# Tuning an antibody Fv against a Bacillaceae ATP-dependent DNA ligase-like protein

The starting design is an antibody Fv whose heavy-chain loops sit across a helix and neighbouring loops of an ATP-dependent DNA ligase-like protein from Bacillaceae, with light-chain contacts alongside.

Target: MVTHCQYFEAIKQHELEGIVQKKADSKYQINKRSHDWLKVINYQYEDVYISGLRKDEFGLLLNFDNGRYAGLLEFMSQVNRKEFYKQYRDYIVEENDKFIYLDPKLKAKVKYRNLTKKGLLRIPSFVKWAN

Starting design: VH: QVQLQQPGAELVKPGASVKLSCKASGYDIDFFDMHWVKQRPGRGLEWIGRINPLFGHTAYNEKFKSKATLQVDKPSSTAYMQLSSLTSEDSAVYYCARGGDGFGGSPEYWGQGTTLTVSS VL: QAVVTQESALTTSPGETVTLTCRSSTGDDENIPMNNWVQEKPDHLFTGLIGGNGSRVPGVPARFSGSLIGDKAALTITGGQTEDEAIYFCALRYEGLTVFGGGTKLTVL

Predicted starting complex, target first:
């Protein structure tokens, strides 16, 4: 279960600073004709569980498989939001004025740029539901 | 296809209130935040606020907290912004804009705007 | 209170590449940088171009691309066309709120 403290930490750690993948992946620079901040981005992938829903604006709280908080998902298509909203009520374990906390049974694959210093997914985007 | 329909113009008197509408079609209004934006000639864009239609939660630019109230009528798929205690400073074009599908909560789909004229 | 700064005006020619920039006035990490870009054409026609993760909004021509360069968001138009003459606004999230830049008038001659 994600606390309010973890939510606030996720917001502060969910910096959108790194859409441009810096030279942490030094193997390839696609289109060497531009700066190191290239338009083509190498993504990493992770399976996560949905552990909550933010009420203020769209956002899903994520956990890694080991139950540790993984960050906040804000990028998800209408088709996948529809599927989530159709079923999330079955997983509600606690609710307050800011969050609905969910039993983490809904599994998804997300893509992300890199991990933050605190080990959170940086700018995760929904890819697909996972079995 | 996502569409946001707004009335072209509204004429109101100083001191009154007005409720500007934004009819959404081509998607379920509950699934995406709705933003409201003010534009005056030569003054750029001012973000007024957003509402999460599913829960009714709102966030406002501090400048507009006492001026604007955001609401959604889910059955009609219509977002509303009420502006109160109107003055000539409220004369502007007002847009509704939906957040993006997979591109975050920033406005990506825009209505064509309502020109509000506050006339004594 | 955040201020988002953009070039006031830029001029380019058809076929040229031009880059518009956008930065926050704050120097701390309280901002969540977003690479969001919106185009305004005459008669208040607004079109979203680039979303917060840097991806093009569906239907936007491939000549538009978003990137981050240091503390700046950038919109690049590769091979600009006369129809790209417009005002371009960036947006930034600051403490859960959206703040627009002042807009860049792009002239294509």
């Amino acid at each position: 279960m994600v606390t309010h403290c973890q939510y606030f930490e996720a917001i502060k750690q969910h910096e959108l600073e790194g859409i441009v993948q810096k030279k942490a992946d030094s193997k390839y620079q696609i289109n060497k004709r531009s700066h190191d901040w290239l338009k083509v981005i190498n993504y990493q992938y992770e399976d996560v569980y949905i552990s909550g829903l933010r009420k203020d604006e769209f956002g899903l709280l994520l956990n890694f498989d080991n139950g540790r908080y993984a960050g906040l998902l804000e990028f998800m298509s209408q088709v996948n939001r529809k599927e989530f909203y159709k079923q999330y009520r079955d997983y509600i374990v606690e609710e307050n004025d800011k969050f609905i906390y969910l039993d983490p049974k809904l599994k998804a694959k997300v893509k992300y740029r890199n991990l933050t210093k605190k080990g959170l997914l940086r700018i995760p985007s929904f890819v697909k539901w996972a079995n | 296809q996502v569409q946001l329909q707004q009335p072209g113009a509204e004429l109101v008197k100083p001191g009154a209130s007005v409720k500007l509408s934004c009819k959404a079609s081509g998607y379920d209004i509950d699934f995406f935040d709705m933003h409201w934006v003010k534009q005056r000639p030569g003054r750029g864009l001012e973000w007024i606020g957003r509402i999460n239609p599913l829960f009714g939660h709102t966030a406002y630019n501090e400048k507009f907290k006492s001026k604007a109230t955001l609401q959604v009528d889910k059955p009609s798929s219509t977002a509303y912004m009420q502006l109160s205690s109107l003055t000539s400073e409220d004369s502007a074009v007002y847009y509704c804009a939906r957040g993006g599908d997979g591109f975050g909560g920033s406005p990506e789909y825009w209505g064509q705007g309502t020109t509000l004229t506050v006339s004594s | 209170q955040a201020v988002v700064t953009q070039e006031s005006a830029l001029t380019t020619s058809p076929g040229e590449t031009v880059t518009l920039t956008c930065r926050s006035s704050t120097g701390d990490d309280e901002n969540i940088p977003m690479n969001n870009w919106v185009q305004e054409k005459p008669d208040h026609l607004f079109t979203g171009l680039i979303g917060g993760n840097g991806s093009r909004v569906p239907g936007v021509p491939a000549r538009f691309s978003g990137s981050l360069i240091g503390d700046k968001a950038a919109l690049t138009i590769t091979g600009g066309q006369t129809e790209d003459e417009a005002i371009y606004f960036c947006a930034l999230r600051y403490e859960g709120l959206t703040v627009f830049g002042g807009g860049t008038k792009l002239t294509v001659l």

Numbering runs sequentially along each chain, with no antibody scheme applied. Heavy-chain Phe31, Phe32 and Leu54 lie against the target helix bearing Gln78, Arg81 and Tyr85. Heavy-chain Asp33, Arg50, Asn52 and His57 meet the target's Lys55–Phe58 loop, while light-chain Arg93 forms salt bridges with target Glu57 and Glu74.

All structures and changes in binding here are computed, not measured.

## 1. Heavy-chain L54Y

Leu54 in CDR-H2 rests against target Tyr85. The L54Y variant is predicted to outperform the start in binding, and becomes the working design.

Tyr54 keeps that contact and adds hydrogen bonds to target Tyr88 and Arg89. The pose shifts, costing heavy-chain Asp101 its backbone hydrogen bond to target Arg81. Tyrosine probably suits this spot because its ring preserves the packing while its hydroxyl reaches polar partners that leucine cannot use.

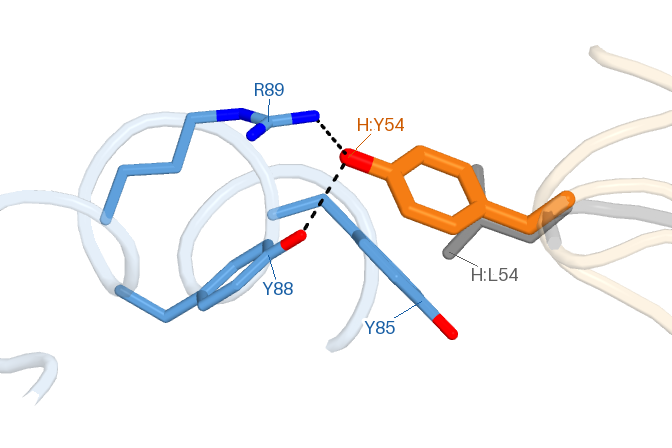
Heavy-chain L54Y beside target Tyr85, Tyr88 and Arg89, with the old side chain gray, the new one orange and target residues blue. Throughout, dashed lines are the polar contacts of just the one model drawn; the text follows the consensus of the predictions, so the two can differ.

## 2. Heavy-chain H57K/F103S

His57 lies against target Lys55 and Asp56, while Phe103 in CDR-H3 has no lasting contact. The pair helps modelled binding, and both mutations carry forward.

Lys57 retains the histidine's contacts and hydrogen-bonds to the backbone of target Asp97. Ser103 bonds backbone to backbone with target Glu74. A long, positive side chain plausibly suits the aspartates, and a smaller residue may let CDR-H3 approach more closely, but neither mutation can be credited alone.

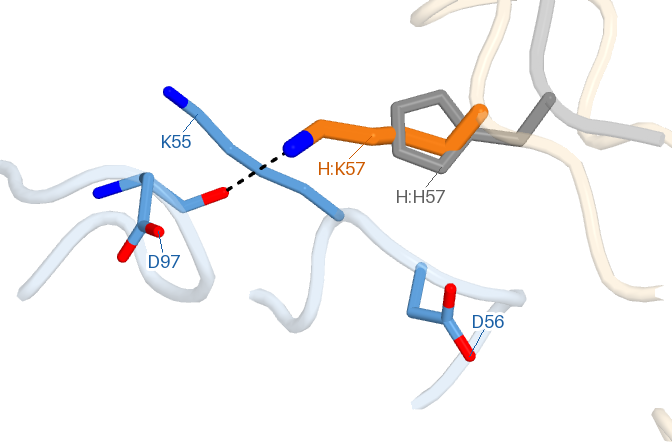
Heavy-chain H57K with target Lys55, Asp56 and Asp97.

## 3. Heavy-chain G105N / light-chain L97V

Neither Gly105 in CDR-H3 nor Leu97 in CDR-L3 touches the target consistently. The prediction flags this pair as probably tighter than the working design, and both are kept.

Asn105 hydrogen-bonds to the backbone of target Phe58, and in the shifted pose heavy-chain Asp101 bonds to the backbone of target Gln78. Val97 stays out of steady contact. The new amide is a tempting explanation, though an indirect contribution from valine cannot be excluded.

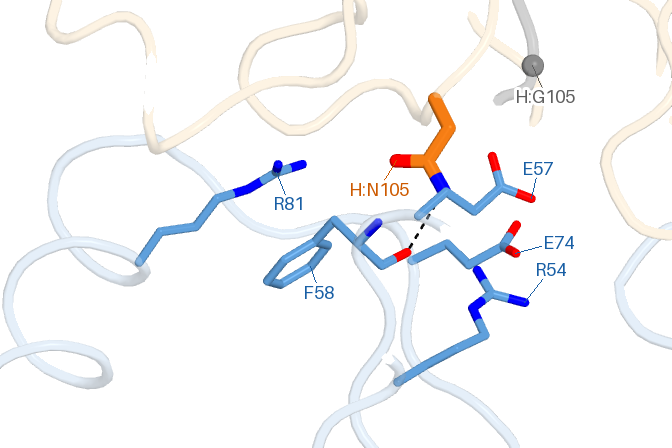
Heavy-chain G105N with target Arg54, Glu57, Phe58, Glu74 and Arg81.

## 4. Heavy-chain F32Y

Phe32 in CDR-H1 leans on target Gln78 and Arg81. The F32Y variant's predicted binding parallels that of the working design, so phenylalanine stays.

Tyr32 keeps both contacts and hydrogen-bonds to the target Gln78 backbone. Meanwhile, heavy-chain Asp101 loses its own bond there and engages target Met76. This looks like a trade of interactions with no net gain.

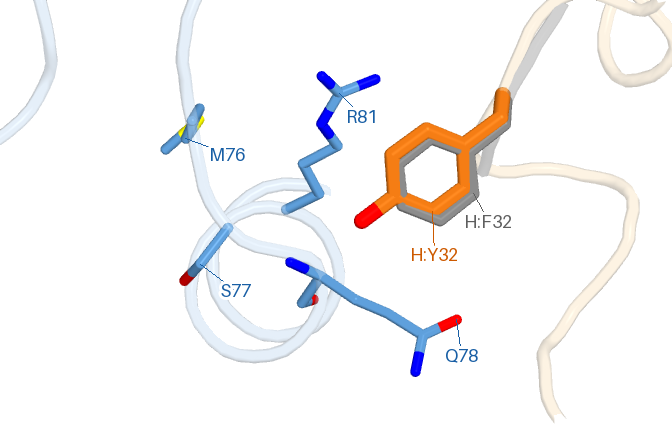
Heavy-chain F32Y with target Met76, Ser77, Gln78 and Arg81.

## 5. Heavy-chain F32Y / light-chain N31D

The same mutation beside target Gln78 and Arg81 is paired with one at Asn31 in CDR-L1, which has no stable partner. Together they neither help nor hurt computed binding, and neither is kept.

Tyr32 and heavy-chain Asp101 repeat their exchange. Asp31 only grazes target Arg122, apparently too lightly to matter.

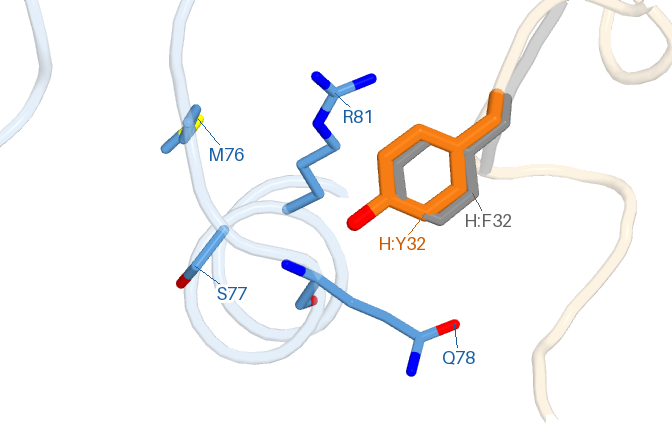
Heavy-chain F32Y in the paired variant, with target Met76, Ser77, Gln78 and Arg81.

## 6. Heavy-chain N52D

Asn52 in CDR-H2 hydrogen-bonds to the backbone of target Lys55 and contacts target Glu57. N52D is flagged in the prediction as probably looser than the working design, and is dropped.

Asp52 still meets Glu57, but the backbone bond disappears. So do the hydrogen bonds from heavy-chain Asp33 to target Phe58 and from heavy-chain Tyr54 to target Tyr88. The likely cause is that aspartate lacks the amide's hydrogen-bond donor and brings negative charge to an already acidic loop.

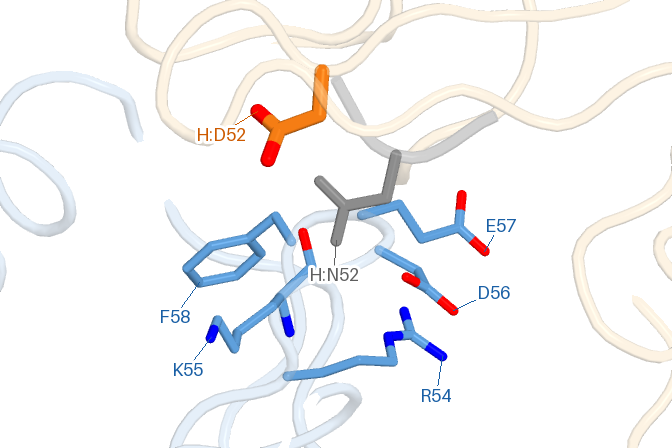
Heavy-chain N52D with target Arg54 through Phe58.

## 7. Heavy-chain F31M / light-chain I32D

Phe31 lies across target Gln78, Lys82 and Tyr85, its backbone bonded to target Arg81. Ile32 in CDR-L1 has no persistent contact. The variant is expected to match the working design, which stays unchanged.

Met31 preserves those interactions and also rests against Arg81, while Asp32 merely brushes target Arg113 and Arg122. Elsewhere, heavy-chain Asn105 gains a hydrogen bond to target Glu74 and heavy-chain Asp101 loses its bond to Gln78, so gains and losses may cancel.

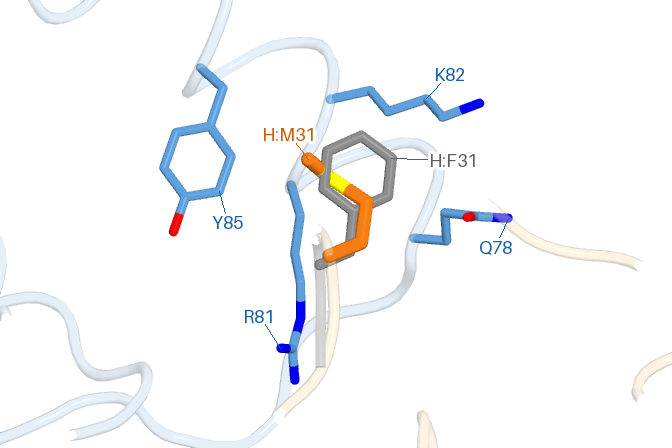
Heavy-chain F31M with target Gln78, Arg81, Lys82 and Tyr85.

## 8. Heavy-chain F31M

Now Phe31, against the target helix, is replaced on its own. F31M makes no clear difference to predicted binding and is not retained.

Met31 again covers target Gln78, Arg81, Lys82 and Tyr85 and keeps the backbone bond. A flexible hydrophobic side chain seems to serve as well as an aromatic ring here.

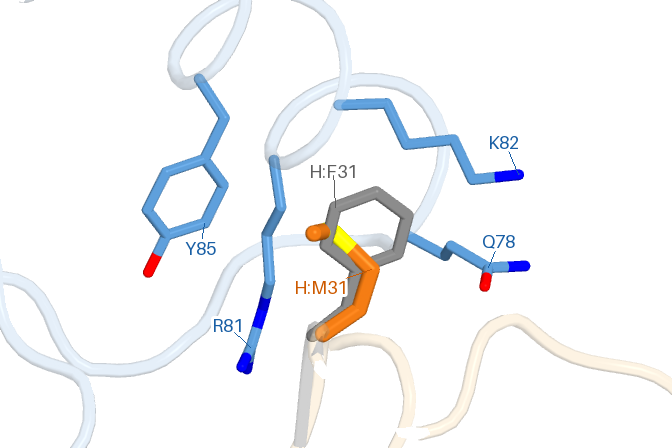
Heavy-chain F31M alone, with target Gln78, Arg81, Lys82 and Tyr85.

## 9. Heavy-chain N52D/G56D

Asn52 holds the target Lys55 backbone and touches target Glu57, whereas Gly56 has no regular contact. This pair is predicted to bind far more loosely than the working design, and is discarded.

Asp52 now only skims the target's Lys55–Phe58 loop, and heavy-chain Asp33 loses its hold on Glu57 and Phe58. The new heavy-chain Asp56 finds no steady partner. Extra charge may deepen the repulsion, or losing glycine may strain CDR-H2.

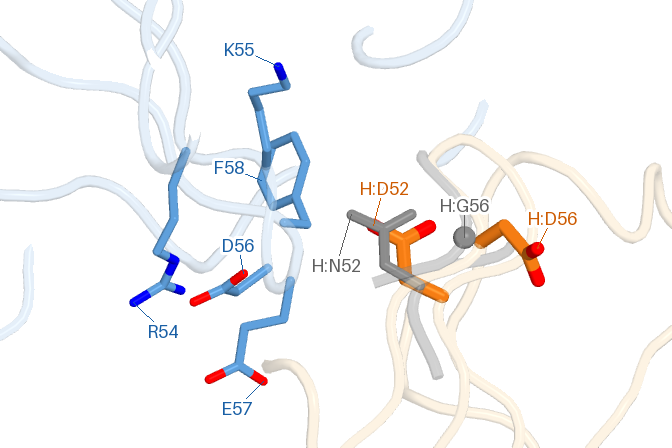
Heavy-chain N52D/G56D with target Arg54 through Phe58.

## 10. Light-chain Y94N

Tyr94 in CDR-L3 makes no sustained target contact. The Y94N variant's modelled binding is level with the working design's, so tyrosine remains.

Asn94 is equally unengaged, suggesting that the ring contributes little to the interface.

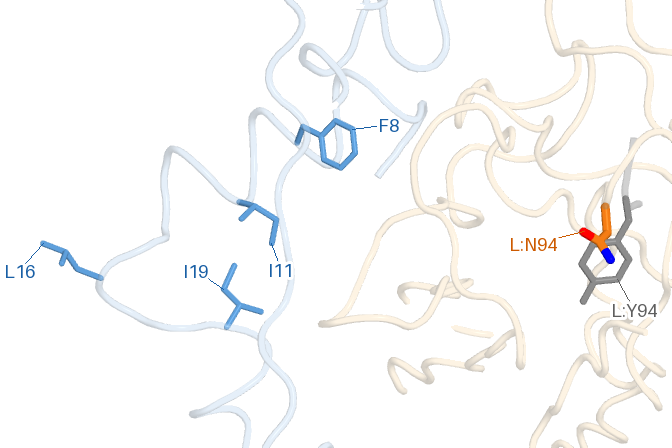
Light-chain Y94N with target Phe8, Ile11, Leu16 and Ile19.

## 11. Heavy-chain N52D/G102L

Asn52 engages target Lys55 and Glu57, while Gly102 in CDR-H3 lightly touches target Phe75, Met76 and Ser77. Replacing both hurts predicted binding severely, and neither mutation is kept.

Asp52 contacts Glu57 without bonding to Lys55, and heavy-chain Asp33 again loses target Glu57 and Phe58. Leu102 only grazes Phe75. The damage resembles that from N52D alone, and the contacts do not clearly explain why it is larger.

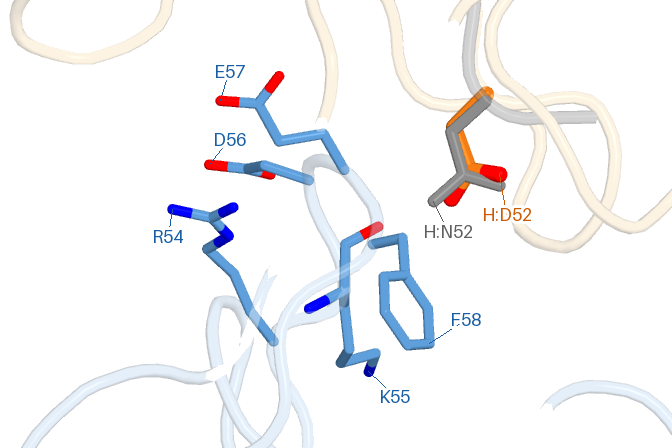
Heavy-chain N52D in the paired variant, with target Arg54 through Phe58.

## 12. Heavy-chain D101G / light-chain V97G

Asp101 sits against target Ser77 and bonds to the target Gln78 backbone, while Val97 has no firm contact. The prediction marks this pair as probably indistinguishable from the working design, which stands.

Gly101 uses its backbone to bond with target Met76 and Arg81, and heavy-chain Gly102 also bonds with Met76. These main-chain interactions may compensate for the missing aspartate side chain.

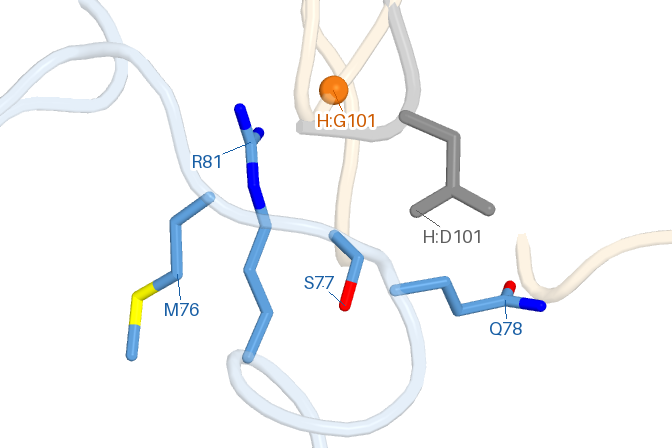
Heavy-chain D101G with target Met76, Ser77, Gln78 and Arg81.

## 13. Light-chain T26V/N31D

Thr26 and Asn31, both in CDR-L1, lack steady target contacts. The variant's computed binding parallels the working design's, and the pair is set aside.

Val26 remains unengaged, while Asp31 forms a salt bridge with target Arg122. That attraction may do little more than repay the cost of taking the charges out of water.

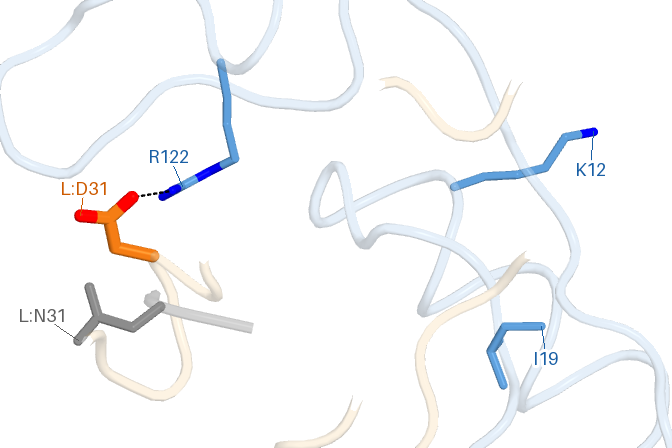
Light-chain N31D with target Lys12, Ile19 and Arg122.

## 14. Light-chain T26S/I32F

Neither Thr26 nor Ile32 reliably reaches the target. T26S/I32F neither helps nor hurts predicted binding and is not carried forward.

Phe32 settles against target Arg122 and Ile123, while Ser26 gains no partner. The new packing brings no evident benefit, and the contacts do not show why.

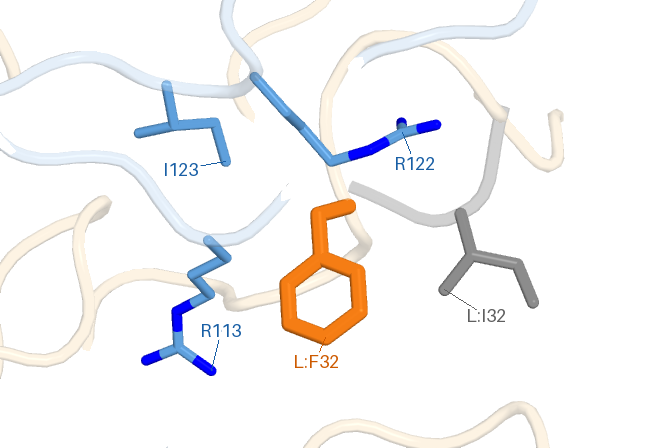
Light-chain I32F, with the old binder laid onto the new pose, beside target Arg113, Arg122 and Ile123.

## 15. Light-chain N31D

Asn31, with no stable partner, is now mutated alone. N31D is modelled as probably indistinguishable from the working design, so asparagine stays.

The salt bridge to target Arg122 returns. Since it brings no clear gain by itself, T26V is unlikely to be masking a benefit in step 13.

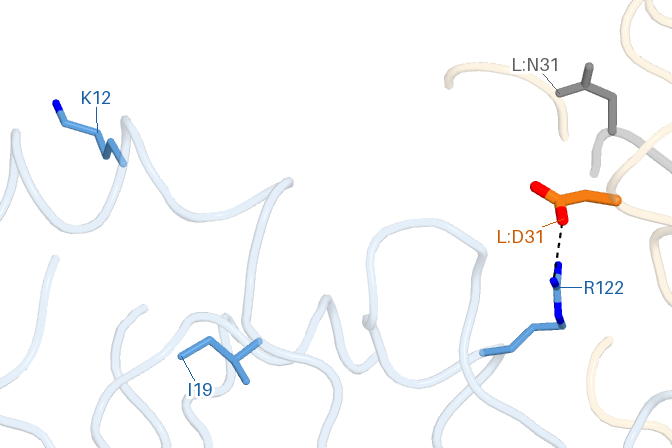
Light-chain N31D alone, with target Lys12, Ile19 and Arg122.

## 16. Heavy-chain G102L

Gly102 makes only glancing contact with target Phe75, Met76 and Ser77. The G102L variant is predicted to bind on a par with the working design, and is not adopted.

Leu102 rests on Met76, while heavy-chain Asp101 loses its bond to target Gln78, possibly an even trade. Because leucine is tolerated alone, the large loss in step 11 appears to depend on combining it with N52D.

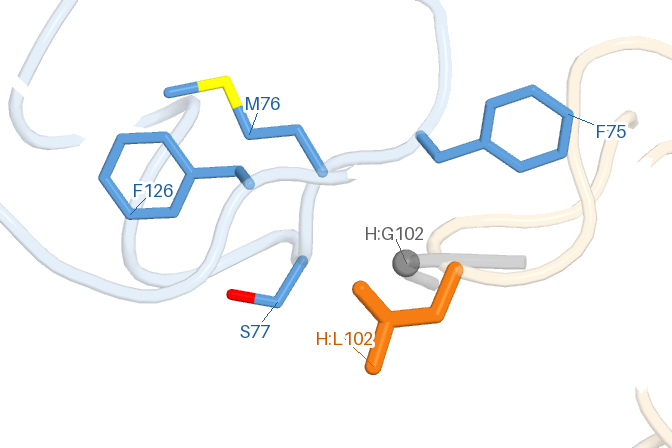
Heavy-chain G102L with target Phe75, Met76, Ser77 and Phe126.

## 17. Light-chain Y94F

Tyr94, which has no lasting target contact, loses only its hydroxyl. Y94F leaves computed binding about the same and is not kept.

Phe94 does not engage the target either. Together with Y94N, this suggests a tolerant position.

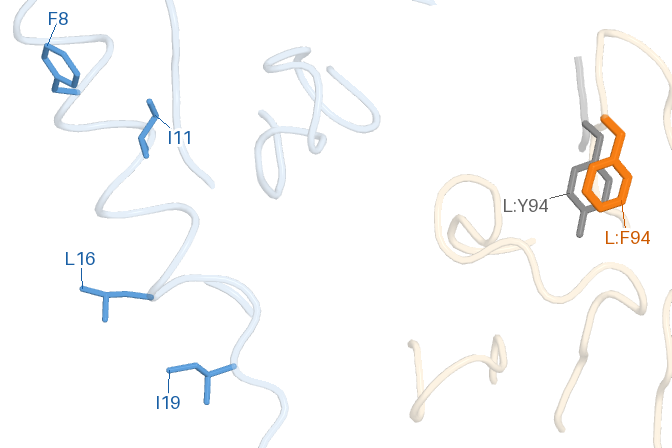
Light-chain Y94F with target Phe8, Ile11, Leu16 and Ile19.

## The resulting design

The best design overall is the one from step 3, carrying heavy-chain L54Y/H57K/F103S/G105N and light-chain L97V. It is predicted to bind far better than the start, and its interface is modelled with confidence.

Final design: VH: QVQLQQPGAELVKPGASVKLSCKASGYDIDFFDMHWVKQRPGRGLEWIGRINPYFGKTAYNEKFKSKATLQVDKPSSTAYMQLSSLTSEDSAVYYCARGGDGSGNSPEYWGQGTTLTVSS VL: QAVVTQESALTTSPGETVTLTCRSSTGDDENIPMNNWVQEKPDHLFTGLIGGNGSRVPGVPARFSGSLIGDKAALTITGGQTEDEAIYFCALRYEGVTVFGGGTKLTVL

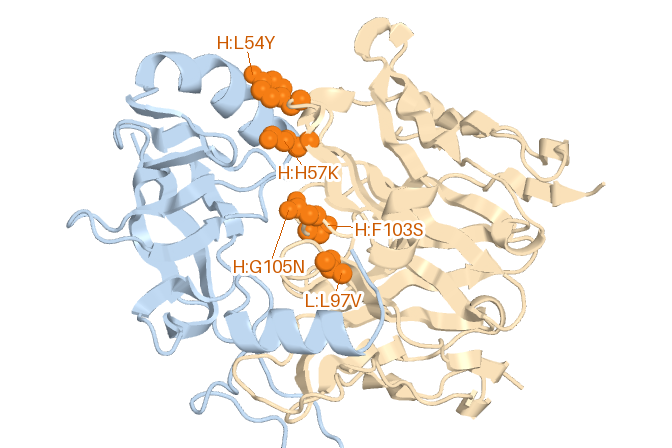
The whole final complex, with the target pale blue, the binder pale orange and side chains that differ from the start as orange spheres.

## What this target wants

The predictions favor an interface carried mainly by heavy-chain loops. Along the target helix, they favor tyrosine at heavy-chain 54, which combines packing against target Tyr85 with hydrogen bonds to Tyr88 and Arg89. Heavy-chain 31 accepts phenylalanine or methionine, and 32 accepts phenylalanine or tyrosine.

Around the target's Lys55–Phe58 loop, they favor hydrogen-bond donors and positive charge. Heavy-chain Asn52 and Asn105 bond to its backbone, heavy-chain Arg50 and light-chain Arg93 pair with target Glu57, and heavy-chain Lys57 ends up in a salt bridge with target Asp97. Lys57 and Asn105 each arrive with a second mutation, so their individual worth is uncertain. Heavy-chain Phe55, never varied, covers target Leu53 and Ile100.

Extra light-chain contacts near target Arg122 bring no predicted gain. The main thing to avoid is added negative charge in CDR-H2 facing target Asp56 and Glu57: every variant with aspartate at heavy-chain 52 is predicted to bind worse, so the predictions favor keeping the neutral amide there.